The target is small nuclear ribonucleoprotein E from saccharomyceta.

Target sequence: MTGRGGGGGGGRRVLLPPINMIFKLLQTNSTVSIWLYEQIAIRIEGKIRGFDEFMNLVIDDAIEVGQVTKTNETETRRPLGRILLKGDNVSLIQSLSG

Starting nanobody, numbered sequentially along the chain: QVQLQESGGGLVQAGGSLRLSCAASGRTSGLQLMGWFRQAPGKEREFVAAISLSVGTSYDADSVKGRFAISRDNAKNTVYLQMNSLKPEDTAVYYCAAGRFYTPDFSVRSADYWGQGTQVTVSS

Every structure described here, and every gain or loss in binding, is a computational estimate rather than a measurement.

## Design 1: Val55→Asn and Arg100→Tyr

The binder's Val55, in CDR2, rests against target Phe23, while Arg100, in CDR3, only grazes target Phe51, Asp52 and Glu53. With both changed, predicted affinity falls far below that of the starting design, our first incumbent. No reliable pose emerges. A polar amide may be a poor partner for the Phe23 ring, though either change could be responsible.

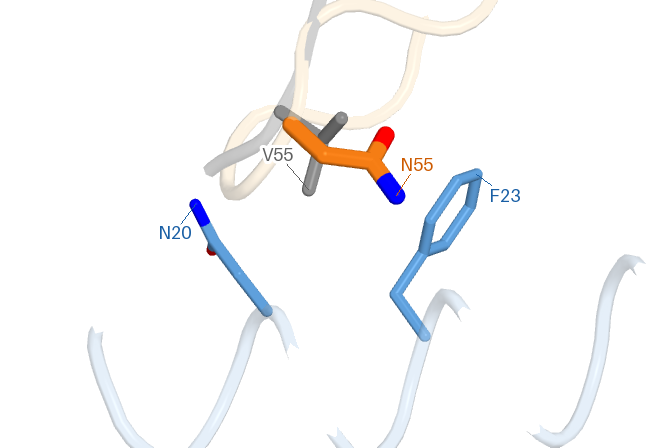
Val55→Asn near target Asn20 and Phe23, with the old side chain in gray, the new one in orange and target residues in blue. Only one of the repeated predictions is pictured each time, with dashes for its possible hydrogen bonds; the text counts only contacts that most of the models share.

## Design 2: Gly30→Ser and Thr103→Ser

Gly30, in CDR1, hydrogen-bonds through its backbone to target Glu53, and Thr103, in CDR3, brushes target Arg49. Predicted binding is reduced. The two serines keep those same interactions, so the contacts offer no explanation.

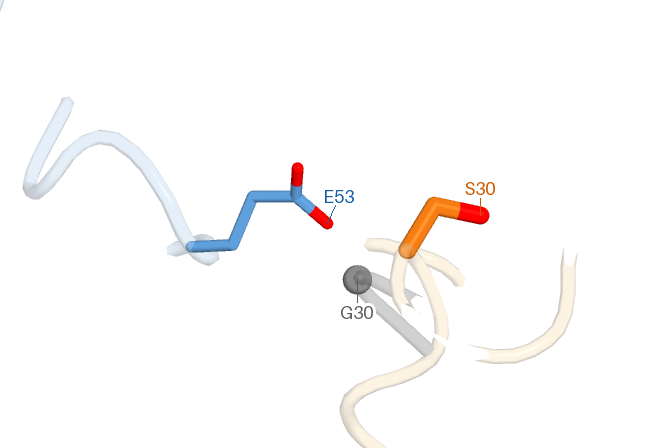
Gly30→Ser beside target Glu53.

## Design 3: Arg100→Tyr and Pro104→Asn

Arg100 has just its glancing contacts, and Pro104, further along CDR3, leans on Leu26 in the target's helix. The pair is predicted to stabilize the complex, and this design becomes the incumbent.

Tyr100 touches the target as lightly as arginine did. Asn104 keeps the Leu26 contact and adds a hydrogen bond to target Gln27. Nearby, the binder's Phe101 gains contacts with target Asn56 and Leu84, and Thr103 bonds to the backbone of target Arg49. An amide suits the polar Gln27, and losing proline may let the loop settle, but the credit belongs to the pair.

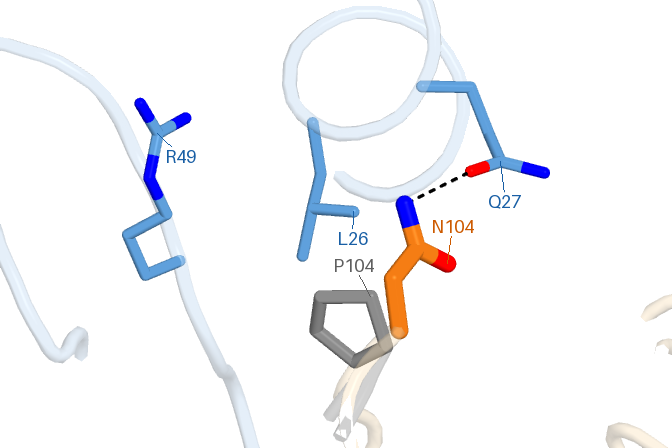
Pro104→Asn with target Leu26, Gln27 and Arg49.

## Design 4: Tyr100→Ile and Asn104→Trp

Tyr100 skims target residues 51 to 53, while Asn104 contacts target Leu26 and bonds to Gln27. Predicted affinity decreases sharply, and the model cannot place the binder with confidence. Tryptophan may be too large to reproduce asparagine's interaction, and branched isoleucine could also disturb the loop.

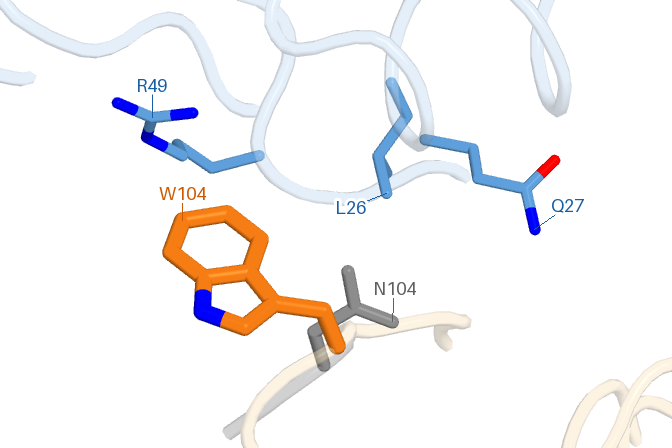
Asn104→Trp near target Leu26, Gln27 and Arg49.

## Design 5: Ser52→Tyr and Phe101→Leu

The binder's Ser52, in CDR2, lies just within reach of target Phe23. Phe101 covers a broad target patch made of Gly50, Phe51, Asp52, Asn56, Val58 and Leu84. This design is far inferior by the score and has no dependable pose. Tyrosine might crowd the space near Phe23, or leucine might fit the patch poorly.

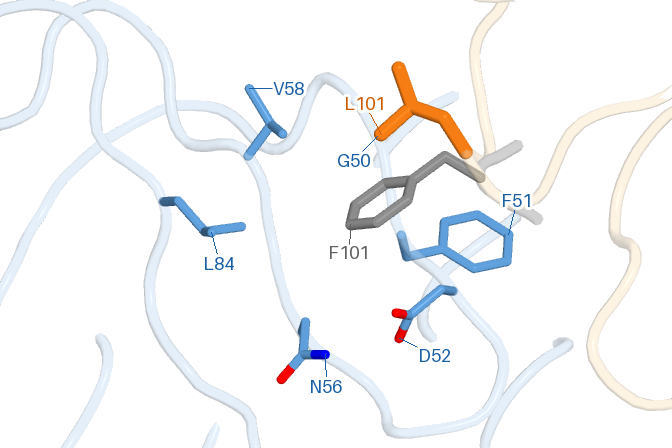
Phe101→Leu overlaid on the incumbent's pose, with target Gly50, Phe51, Asp52, Asn56, Val58 and Leu84.

## Design 6: Leu31→Phe and Tyr102→Ile

Leu31, in CDR1, makes no lasting contact with the target. Tyr102, in CDR3, nestles against target Phe23, Leu26 and Phe51, and its backbone hydrogen-bonds to that of Phe51. The changes are predicted to destabilize the complex severely, leaving its arrangement uncertain. Isoleucine probably cannot mimic a flat ring among these aromatic residues, although Phe31 may contribute to the loss.

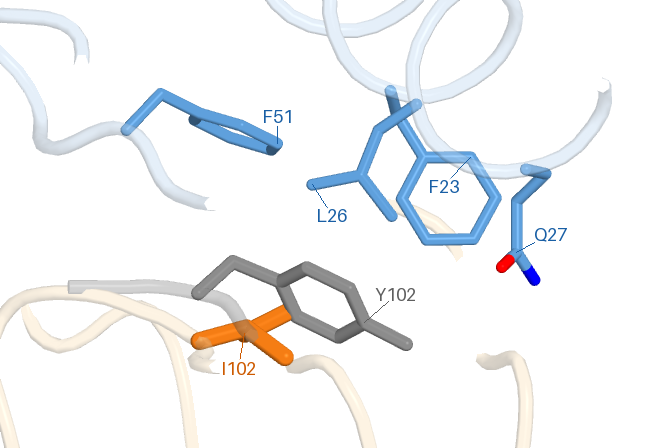
Tyr102→Ile overlaid on the incumbent's pose, with target Phe23, Leu26, Gln27 and Phe51.

## Design 7: Gln32→His and Tyr100→Lys

Gln32, in CDR1, lies against target Asp52, and Tyr100 sits at the edge of the same acidic stretch. Predicted binding is greatly reduced, with no convincing pose. Lysine might seem a natural partner for target Asp52 and Glu53, but any attraction appears insufficient when it arrives together with His32.

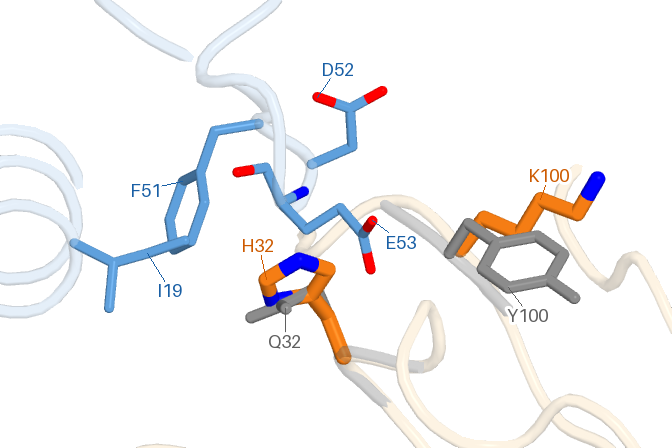
Gln32→His and Tyr100→Lys overlaid on the incumbent's pose, near target Ile19, Phe51, Asp52 and Glu53.

## Design 8: Tyr102→Ala

This change removes the ring that sits among target Phe23, Leu26 and Phe51. Predicted affinity falls.

Ala102 keeps the backbone hydrogen bond and still touches both phenylalanines, but no longer reaches Leu26. The binder's Phe101 also loses target Gly50, Asn56 and Val58, while Val55 picks up target Asn20. The tyrosine side chain therefore seems both to fill a hydrophobic site and to position its neighbor.

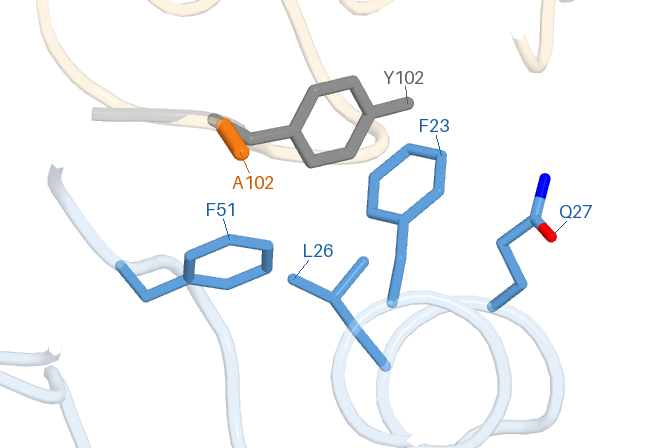
Tyr102→Ala with target Phe23, Leu26, Gln27 and Phe51.

## Design 9: Ser29→Tyr and Leu31→Trp

Both changes enlarge CDR1 side chains. Ser29 makes only slight contact with target Glu53, and Leu31 has no consistent partner. Predicted affinity decreases steeply, and no trustworthy pose is found. Two bulky rings may distort the loop, or simply suit this acidic part of the target poorly.

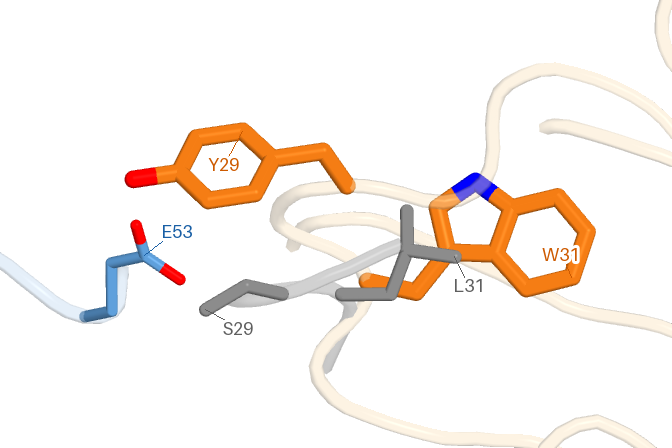
Ser29→Tyr and Leu31→Trp near target Glu53.

## Design 10: Thr57→Phe and Gly99→Ala

Thr57, in CDR2, touches target Phe23, while Gly99, at the base of CDR3, has no steady contact. Predicted binding is improved, and both changes pass into the new incumbent.

The binder shifts its pose, with Phe57 now lying against both Phe23 and Gln27 of the target. A ring plausibly covers this helix face better than a small polar side chain does. Ala99 still has no steady contact but could help by stiffening the loop.

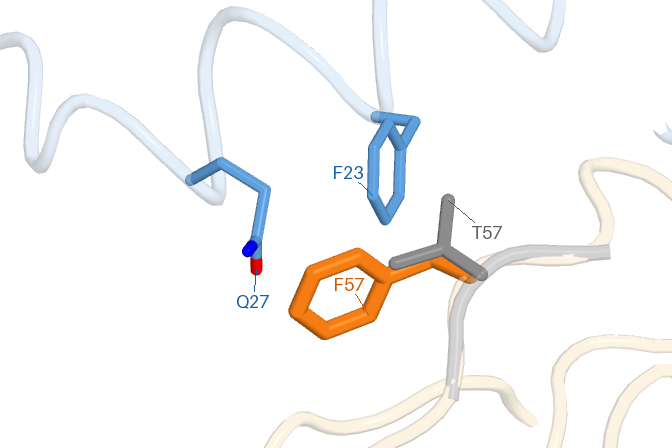
Thr57→Phe with target Phe23 and Gln27.

## Design 11: Asn104→Pro

This restores the original proline in place of the asparagine that contacts target Leu26 and bonds to Gln27. The reversal is predicted to destabilize the complex substantially.

The binder moves, and Pro104 ends up against target Leu36 and Ile42 instead. As a lone change, this shows that the predictions favor asparagine in the current background, probably because proline cannot make the Gln27 bond and restricts the backbone.

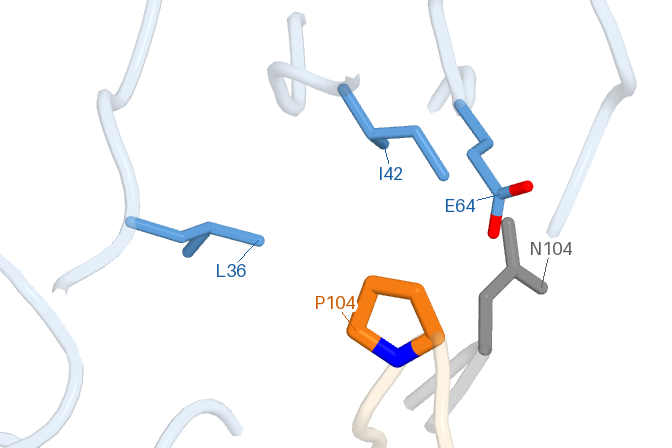
Asn104→Pro with target Leu36, Ile42 and Glu64.

## Design 12: Gly30→Leu and Phe101→Tyr

Gly30 is the CDR1 residue whose backbone bonded to target Glu53 in the starting design, and Phe101 spans the target patch around Val58 and Leu84. By the score, the result is far inferior, and its pose is unresolved. An added hydroxyl may be hard to bury there. Alternatively, the loop may need glycine, which both unfavorable changes at position 30 remove.

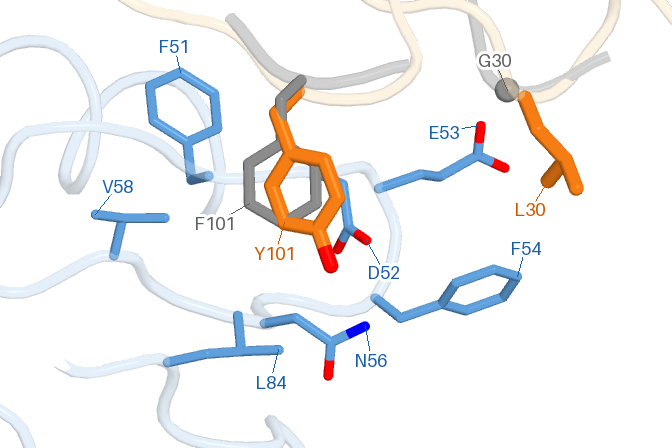
Gly30→Leu and Phe101→Tyr near target Phe51, Asp52, Glu53, Asn56, Val58 and Leu84.

## Design 13: Val55→Thr and Tyr102→Phe

Val55 rests on target Phe23, and Tyr102 contacts target Phe23, Leu26 and Phe51. One position gains a hydroxyl and the other loses one. Predicted affinity falls a long way.

The pose shifts, yet both new residues keep their partners, and the backbone bond to Phe51 survives. The contacts do not account for the loss, which is a reminder that similar shapes need not be interchangeable.

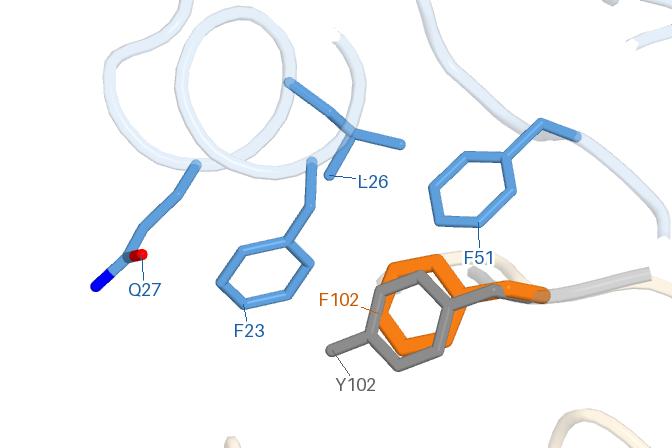
Tyr102→Phe with target Phe23, Leu26, Gln27 and Phe51.

## Design 14: Ile51→Val and Phe57→Leu

The binder's Ile51, in CDR2, has no regular contact with the target, whereas Phe57 spans target Phe23 and Gln27. Predicted binding is strongly reduced.

In the altered pose, Leu57 reaches Phe23 but not Gln27, and the binder's Phe101 loses target Leu84. This fits the idea that position 57 benefits from a ring's reach, although Val51 could also change how the loop is supported.

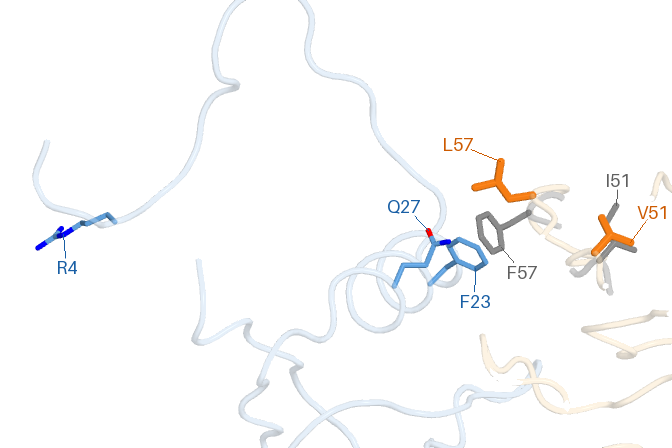
Ile51→Val and Phe57→Leu with target Arg4, Phe23 and Gln27.

## Design 15: Phe101→Asn and Tyr102→Phe

These adjacent CDR3 residues sit on either side of target Phe51, with Phe101 toward Val58 and Tyr102 toward the helix. Predicted affinity decreases drastically, and the model settles on no credible pose. Asparagine probably suits the largely nonpolar patch poorly, but Phe102 is also suspect, since it appeared in design 13.

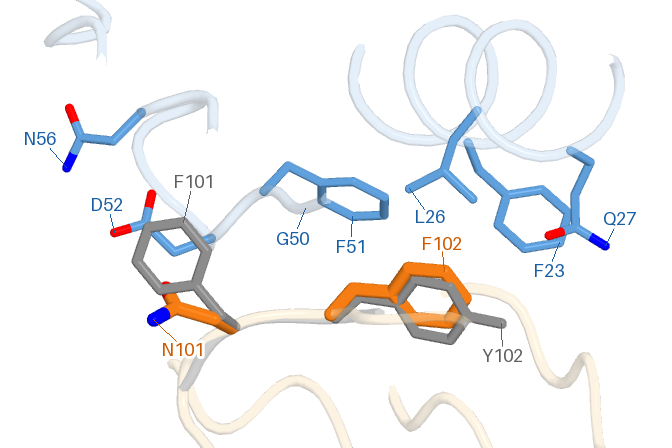
Phe101→Asn and Tyr102→Phe overlaid on the incumbent's pose, with target Phe23, Leu26, Gly50, Phe51, Asp52 and Asn56.

## Design 16: Phe101→Met

Here Phe101 changes alone, from a ring that contacts target Gly50, Phe51, Asp52, Asn56, Val58 and Leu84 to a flexible chain. Predicted affinity rises, making this design the incumbent.

Met101 keeps only Gly50, Phe51 and Val58, so the gain does not come from touching more residues. Its unbranched, nonpolar side chain may adapt to the surface more comfortably. Leucine, tyrosine and asparagine are respectively branched, bulky and polar, though each was tried only alongside another change.

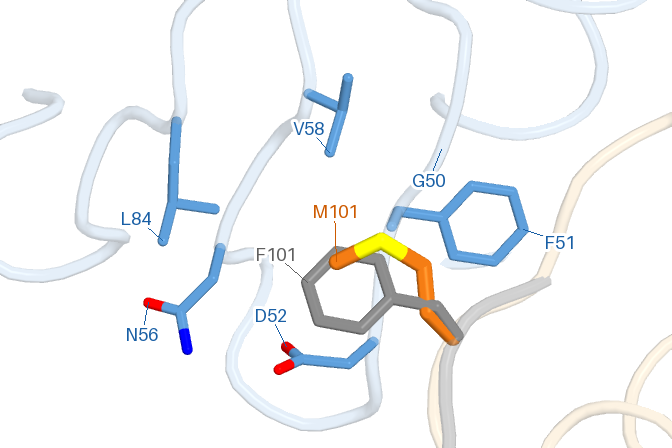
Phe101→Met with target Gly50, Phe51, Asp52, Asn56, Val58 and Leu84.

## What the predictions favor

Design 16 is the best overall, carrying Thr57→Phe, Gly99→Ala, Arg100→Tyr, Phe101→Met and Pro104→Asn. It is far superior to the start by the score, and its modelled interface is moderately confident.

Final sequence: QVQLQESGGGLVQAGGSLRLSCAASGRTSGLQLMGWFRQAPGKEREFVAAISLSVGFSYDADSVKGRFAISRDNAKNTVYLQMNSLKPEDTAVYYCAAAYMYTNDFSVRSADYWGQGTQVTVSS

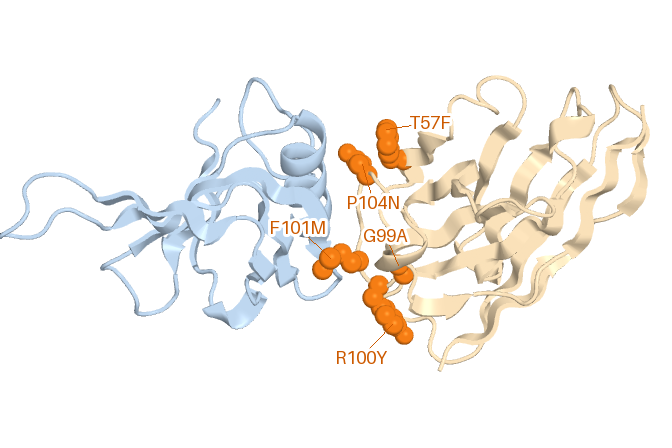
The whole final complex, with the target in pale blue, the binder in pale orange and the changed side chains as orange spheres.

The predictions favor a binder that covers both the target's helix face at Phe23, Leu26 and Gln27 and its strand surface around Phe51. In CDR3, that means a flexible hydrophobic methionine at 101, a tyrosine at 102 with its backbone bonded to target Phe51, and a small amide at 104 that bonds to target Gln27. CDR2 supplies nonpolar Val55 and aromatic Phe57 against target Phe23, while Gln32 in CDR1 meets target Asp52.

The clearest things to avoid are trimming Tyr102 to alanine and returning proline to 104. Paired changes also argue, less directly, against bulkier CDR1 residues, polar side chains at 55 or 101, tryptophan at 104, and giving up either the ring at 57 or the hydroxyl at 102.